# Shaping a helical minibinder to a HIRAN domain

How can one small protein cover exposed aromatic and aliphatic side chains while also suiting the acids and bases mixed around them? That is the problem posed by this site on a HIRAN domain-containing protein from Streptomyces. Every structure and outcome described here is a computer prediction, and none has been tested by experiment.

Target sequence: MGKARNPNGSAAWTSSTVQKTILSGRGTFTTPLRGVRHTYSDGYLADLPAGTVLDLVRDYDNPTDPNAIRVEHNGLPLGWIAKGTARPLALALDDRPAPLVTAVLHTDTRSLADTSGTDQLAGHDQVDLTVTISPRT

Starting binder, 67 residues in three helices: SEEERRRAALRRLGLPKVAENPRLREELRRFFRQFAAVEAAGDEDAEEKFAALRREIDDWLVRVARQ

Modelled complex:
């Protein structure tokens, strides 16, 4: 499993670190929200502040990925967890007893919104989530 | 343009109605799965398919807003 690096050259959290956090069942990591650029959700996300609690929902009916995890707010789909993260995280969510997993919006999307009156995020912007896993007691 | 801004406003009005209706939420989830399938297939015309699906979702949200 290769090490991913922060694009701006500093030492960065990697996919191997995320996997270790998930497998241990305890910790916090940041991961990108996928699908934002191609859906209505970038407009909806433009009104959500950082810290907004998001729901992680197993998408067992997804024909393209048996490990799919959809990200929702108020029952509305916003996107997906990245596949590399979703693989180990889906195993954890399906475990019995399942760990407690919470997700919050990391990026304050209101600061990214186009001020010209469109709902689109700028093309280079990334929407991140903070995911916290803890053992169920 | 003014027309584009008006359509964006209508889409935003449609989302609360989808959130309140389980059947509409499931329809939106089906659209999202179609998007995932286009991405997974990776065909040469993927960008055209994404654009078409995005238009379909936007038009659907506008229709929901008008209900």
């Amino acid at each position: 499993m290769g090490k991913a690096r922060n694009p701006n050259g500093s030492a960065a959290w990697t996919s191997s670190t995320v996997q270790k956090t998930i497998l241990s069942g305890r910790g916090t990591f940041t991961t990108p929200l996928r699908g934002v650029r191609h859906t209505y959700s970038d407009g909806y996300l433009a009104d959500l502040p950082a810290g907004t609690v998001l729901d992680l929902v197993r998408d067992y009916d997804n024909p393209t990925d048996p490990n799919a995890i959809r990200v929702e707010h108020n029952g509305l789909p916003l996107g997906w967890i990245a596949k590399g993260t979703a693989r180990p995280l889906a195993l954890a969510l399906d475990d019995r007893p399942a760990p407690l997993v919470t997700a919050v919006l990391h990026t304050d999307t209101r600061s990214l919104a186009d001020t010209s009156g469109t709902d689109q995020l700028a093309g280079h912007d990334q929407v991140d989530l903070t995911v916290t896993i803890s053992p169920r007691t | 343009s003014e027309e584009e801004r008006r359509r964006a406003a209508l889409r935003r009005l449609g989302l609360p109605k989808v959130a309140e209706n389980p059947r509409l939420r499931e329809e939106l989830r089906r659209f999202f799965r179609q998007f995932a399938a286009v991405e997974a297939a990776g065909d040469e015309d993927a960008e055209e398919k994404f654009a078409a699906l995005r238009r379909e979702i936007d038009d659907w949200l506008v229709r929901v807003a008008r209900q």

The target's Tyr40, Tyr44, Leu76, Pro77, Leu78 and Trp80 supply the nonpolar surface, with Asp59, Arg70 and Glu72 among the nearby charges. In each round, a script makes one or more changes to the parent, meaning the best design so far, and the variant is compared with that parent.

## 1. What happens with Arg25His/Phe32Val/Arg54Ser?

The variant scores far below the parent. It cannot be placed reliably on the target, so only the old contacts are known. In binder helix 2, Phe32 lies against the target's Thr39, Tyr40, Pro77, Leu78 and Trp80, and Arg25 meets target Gly75. Arg54, in helix 3, only grazes the surface. Losing the phenyl ring is a plausible cause, but this round cannot separate the changes.

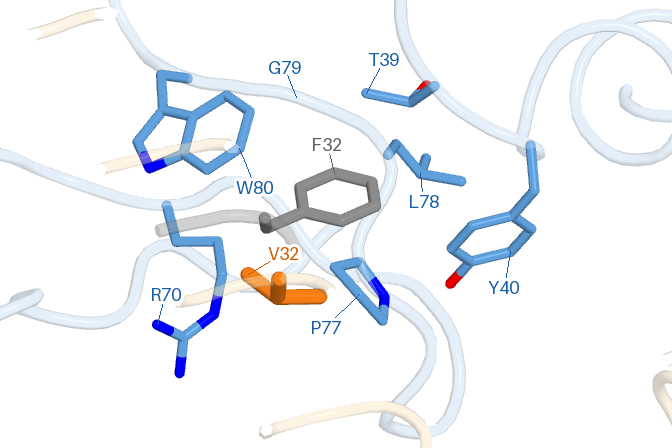
Phe32Val near Tyr40, Pro77 and Trp80, with the old side chain in gray, the new one in orange and target residues in blue. Here and below, any dashes link polar atoms that lie close in one sampled model; some don't hold up in repeat predictions, and the text doesn't count them.

## 2. How does the added hydroxyl of Phe32Tyr fare?

It brings a large predicted loss. The tyrosine still touches target Thr39, Pro77 and Trp80 but gives up Tyr40 and Leu78, and binder Ala40 parts from target Thr64. The ring's seat seems to have little room for a polar tip, which may push the side chain out of position.

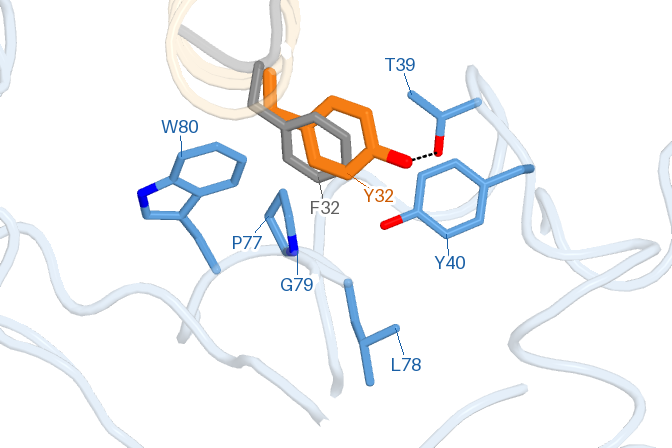
Phe32Tyr among target Thr39, Tyr40, Pro77, Leu78 and Trp80.

## 3. What does Arg29His do in helix 2?

Predicted affinity is lower. The parent's Arg29 forms a salt bridge with target Glu72 and a hydrogen bond to the backbone of Gly75, despite sitting near the target's positive Arg70. Histidine rests against Arg70, Glu72 and Pro77 but makes neither bond, probably because it is shorter and mostly uncharged.

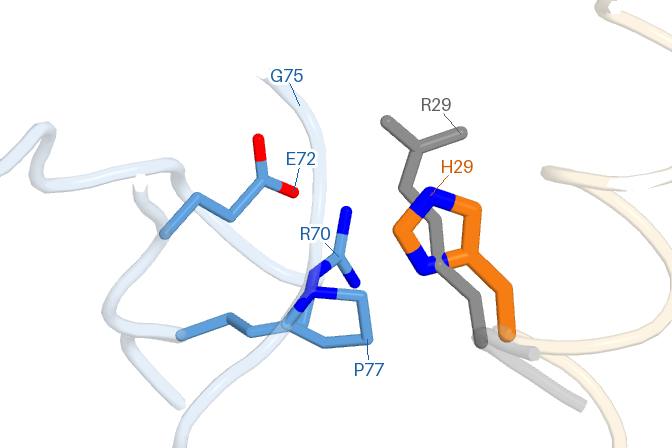
Arg29His beside target Arg70, Glu72, Gly75 and Pro77.

## 4. What comes of Ala19Tyr in helix 1?

This change is expected to reduce affinity sharply. The methyl group of Ala19 sits against target Leu76, while the tyrosine variant has no dependable bound arrangement. A likely explanation is that the helix passes too close to the target here to admit a large ring.

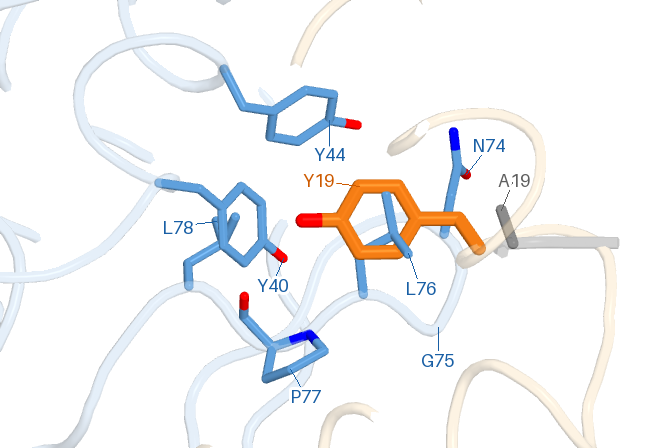
Ala19Tyr laid onto the parent's pose, near target Tyr44, Gly75, Leu76 and Pro77.

## 5. How does Arg12Lys/Arg33Met/Arg54Phe compare?

It scores far below the parent, and its placement is too uncertain to read. In the parent, Arg12 of helix 1 pairs with target Asp47 and Asp119 and hydrogen-bonds to the backbone of Gly43. Arg33 of helix 2 pairs with target Asp59, which methionine cannot do, while Arg54 sits at the fringe of the interface. Lost charge pairing may contribute, though no single change can be blamed.

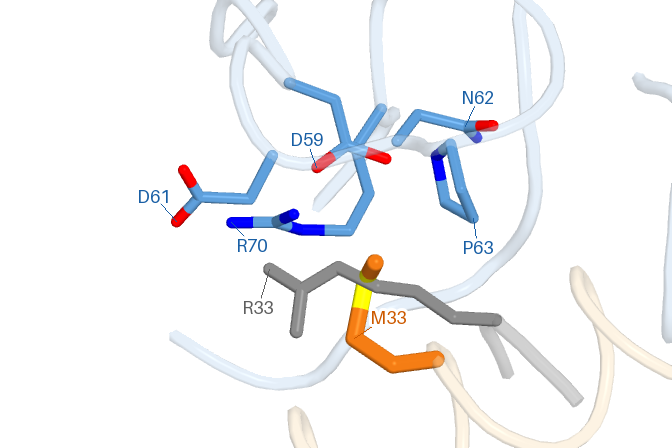
Arg33Met with target Asp59, Asp61, Asn62 and Arg70.

## 6. What is the effect of Arg29Leu/Arg33Lys/Ile57Val?

The result is a predicted loss. Lys33 preserves the salt bridge to target Asp59, and Val57 in helix 3 settles against target Tyr40. Leu29 touches target Arg70 and Pro77 but forfeits the bonds to Glu72 and Gly75. Among other shifts, binder Phe32 leaves Tyr40. The missing bonds at position 29 echo round 3, although the other changes may also matter.

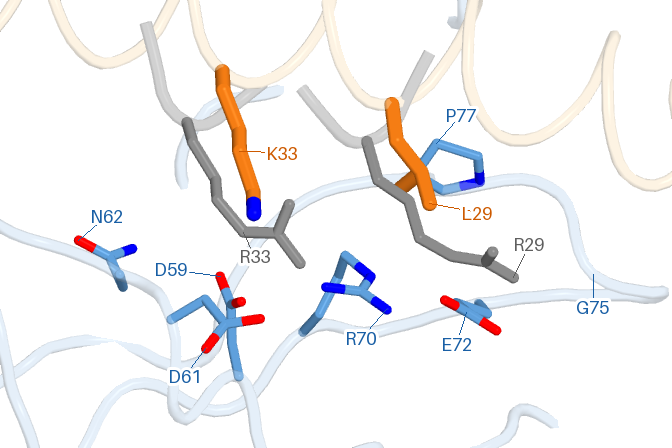
Arg29Leu/Arg33Lys facing target Asp59, Arg70, Glu72 and Pro77.

## 7. How does the binder respond to Leu28Tyr?

Its predicted affinity falls. Leu28, in helix 2, lies against target Tyr40 and Pro77, whereas the tyrosine meets Leu76 and Pro77. Binder Leu15 and Phe32 also lose touch with Tyr40, suggesting that one oversized side chain can disturb a whole cluster of neighbors.

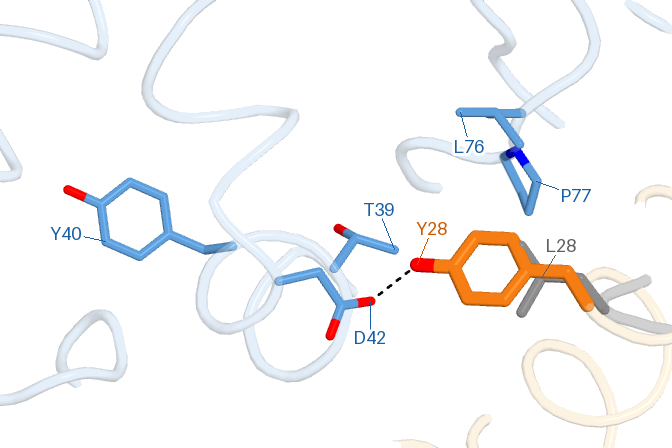
Leu28Tyr next to target Tyr40, Leu76 and Pro77.

## 8. What follows from Phe32Ile?

A large predicted loss follows, with no trustworthy model of the complex. Isoleucine is hydrophobic, but it is shorter than phenylalanine and branches near the backbone. Together with round 2, this suggests that the target surface between Tyr40 and Trp80 calls for a flat, wholly nonpolar ring.

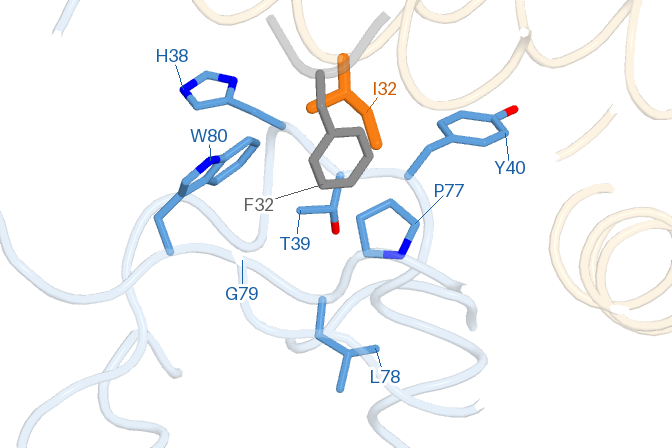
Phe32Ile amid target Thr39, Tyr40, Pro77 and Trp80.

## 9. Where does Leu28Ser leave the design?

It scores far below the parent. The model finds no convincing way to dock this variant, so its contacts are unknown. Small, polar serine presumably cannot cover target Tyr40 and Pro77 as leucine does, and it is also less favorable in a helix.

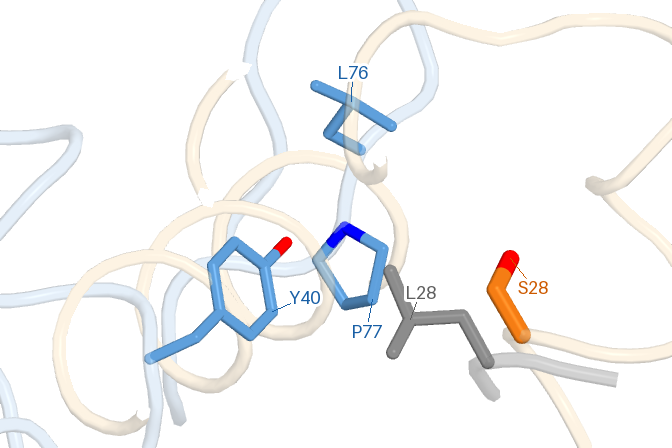
Leu28Ser superimposed on the parent's pose, with target Tyr40, Leu76 and Pro77.

## 10. What does Leu15Ala do in helix 1?

It is expected to reduce affinity. Leu15 spans the target's Tyr40, Tyr44 and Leu76, while alanine reaches only Tyr44. Since alanine suits a helix well, the loss more likely comes from leaving nonpolar surface uncovered.

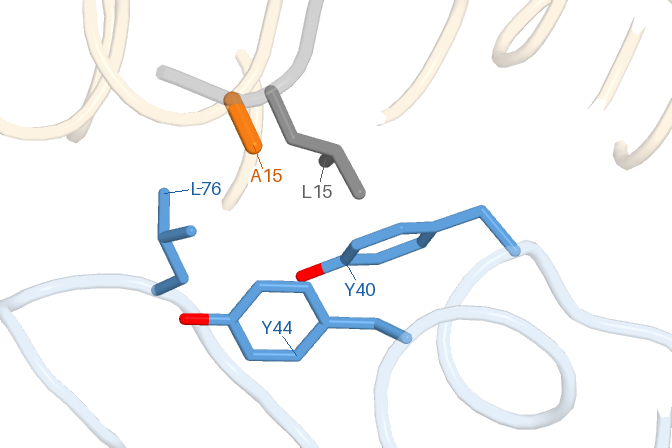
Leu15Ala opposite target Tyr40, Tyr44 and Leu76.

## 11. How does Leu28Met fare?

Predicted affinity is essentially unchanged, and the starting design remains the parent. Methionine touches target Tyr40 and Pro77 just as leucine does. Set beside tyrosine and serine at this position, it points to a preference for a medium-sized nonpolar chain that reaches both residues.

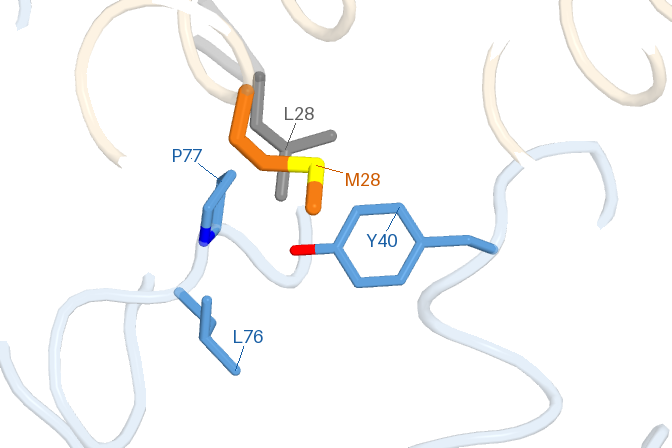
Leu28Met alongside target Tyr40, Leu76 and Pro77.

## 12. What happens with Glu39Asp in helix 2?

The variant scores above the parent and takes its place. Glu39 has no consistent partner on the target, but Asp39 forms a salt bridge with target Arg34 and both touches and hydrogen-bonds to Trp80. The charge is the same, so the benefit probably comes from holding the carboxylate on a shorter, better-placed arm. The gain comes even though binder Leu15 slips off target Leu76 and binder Ala40 off Thr64.

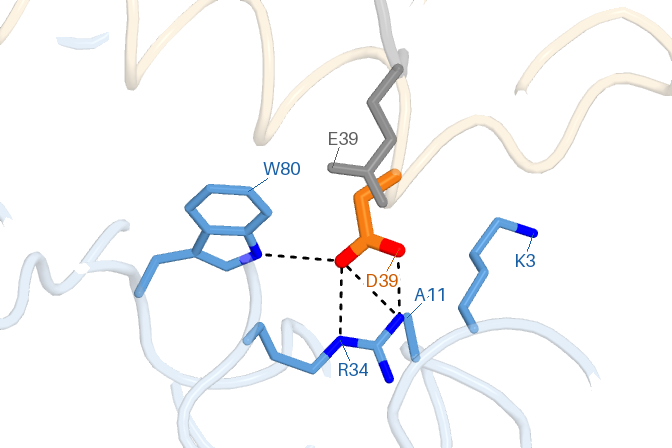
Glu39Asp with target Lys3, Ala11, Arg34 and Trp80.

## 13. What does Arg12Leu/Leu13Arg/Val18Ile do to helix 1?

It yields a predicted gain, and all three changes are carried forward with Asp39. Position 12 trades a salt bridge with target Asp119 for packing against Gly43 and Tyr44. Ile18 keeps valine's contact with target Leu76, which binder Leu15 now regains. Position 13 has no lasting target contact before or after. Fuller nonpolar coverage may explain the gain, but no change is tested alone.

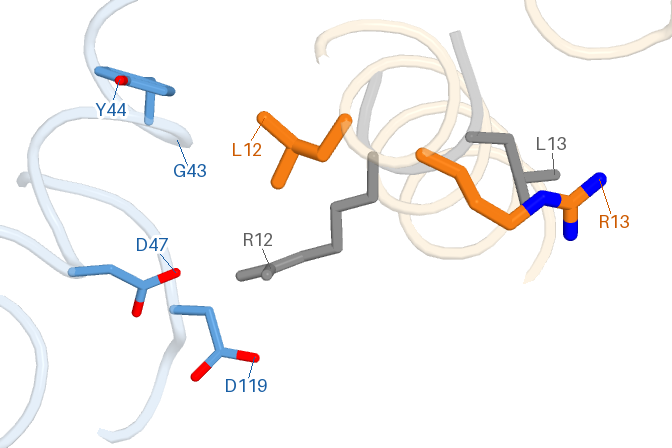
Arg12Leu/Leu13Arg shown with target Gly43, Tyr44, Asp47 and Asp119.

## 14. How does Arg29Met compare with this parent?

Predicted affinity is much lower. Methionine lies along target Arg70 and Pro77 but cannot pair with Glu72. Farther along the helix, binder Asp39 loses its salt bridge to target Arg34 and its packing against Trp80. New contacts from binder Arg25 to the target's Gly75 backbone and from Ala40 to Thr64 do not make up the difference. Arg29 may therefore help to position helix 2 as a whole.

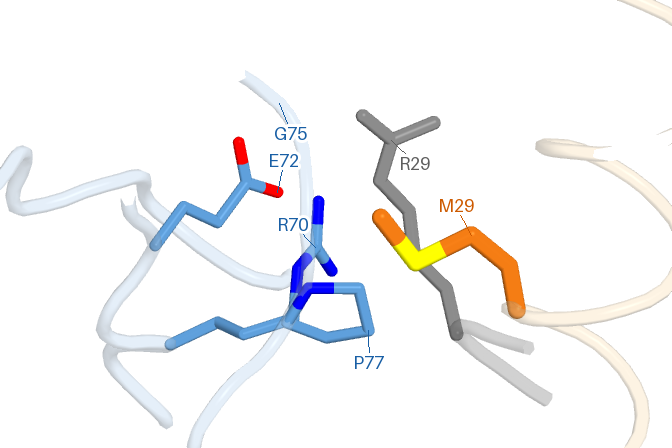
Arg29Met near target Arg70, Glu72, Gly75 and Pro77.

## 15. What comes of Ile57Gln in helix 3?

This change is expected to enhance affinity, and it joins the parent. Isoleucine only brushes target Tyr40, whereas glutamine fits against Thr39 and Tyr40 and hydrogen-bonds to the Tyr40 backbone. Binder Arg54 also engages, bonding to the backbone of target Thr39 and pairing with Asp42. The amide appears to satisfy an exposed backbone group and help seat this helix.

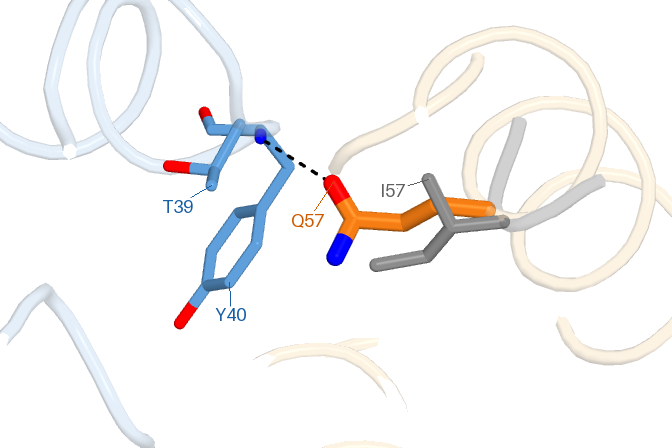
Ile57Gln beside target Thr39 and Tyr40.

## 16. What is the effect of Leu15Ile?

The variant scores about level with the parent, so leucine stays. Isoleucine keeps target Tyr40 and Tyr44 but lets go of Leu76. Alanine, which also loses Tyr40, fares worse in round 10, so reaching that tyrosine seems to matter more here than reaching Leu76.

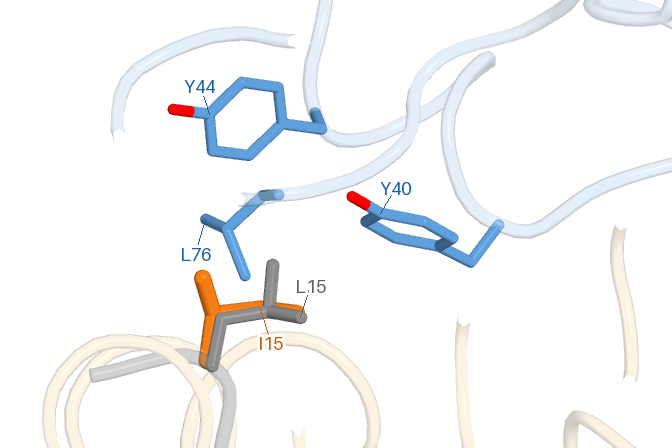
Leu15Ile facing target Tyr40, Tyr44 and Leu76.

## 17. What happens with Glu4Arg/Leu28Ile/Phe50Ile?

The combination gives a large predicted loss and is set aside. Arg4 in helix 1 newly reaches target Asp119 and Gln120, and Ile50 in helix 3 retains phenylalanine's contact with target His38. Ile28 keeps target Pro77 but loses Tyr40. Binder Phe32 also leaves Tyr40, and Phe35 separates from target Thr39 and Trp80. Loosened central packing is a reasonable explanation, though it cannot be pinned on one change.

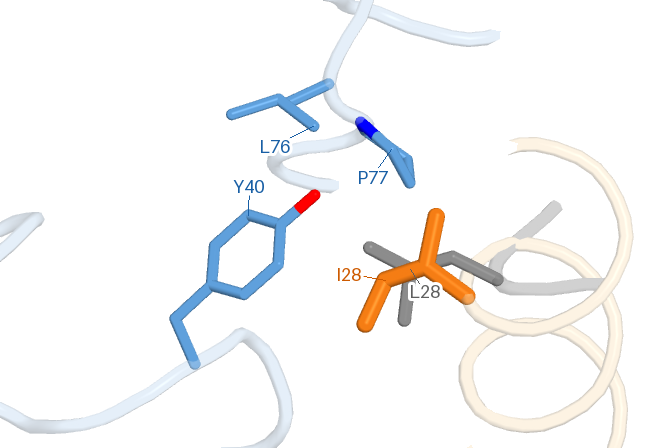
Leu28Ile with target Tyr40, Leu76 and Pro77.

## Which design comes out ahead?

The best is the design from round 15, which carries Arg12Leu/Leu13Arg/Val18Ile/Glu39Asp/Ile57Gln. It scores far above the start, and its interface is modelled with confidence.

Final sequence: SEEERRRAALRLRGLPKIAENPRLREELRRFFRQFAAVDAAGDEDAEEKFAALRREQDDWLVRVARQ

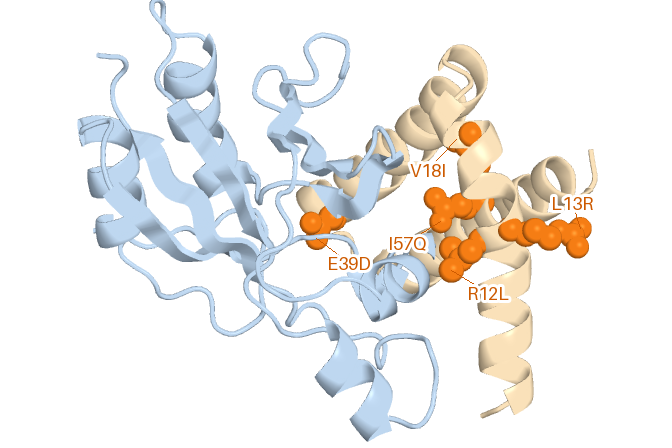
The final complex, with the target in pale blue, the binder in pale orange and side chains that differ from the start as orange spheres.

## What does this target want from a binder?

The predictions favor a closely fitted nonpolar center. Binder position 32 needs phenylalanine across target Tyr40, Pro77 and Trp80. Position 28 takes leucine or methionine, position 15 takes leucine or isoleucine, and position 19 does far better with alanine than with tyrosine. Target Tyr40 deserves particular care, since every variant seen to lose a contact with it scores below its parent.

Around that center, the predictions favor polar side chains of the right reach: Arg29 for target Glu72, Asp39 for Arg34 and Trp80, and Gln57 for the Tyr40 backbone, supported by binder Arg54 at target Asp42. A positive residue at 33 facing target Asp59, and nonpolar Leu12 and Ile18, also look suitable, although these positions are varied only in combinations.

The changes to avoid are replacing or hydroxylating the ring at 32, putting tyrosine at 19 or 28, and shrinking 15 or 28. Arg29 is also worth keeping despite the like charge of target Arg70 beside it, because every replacement tried gives up the Glu72 salt bridge and comes with lower predicted affinity.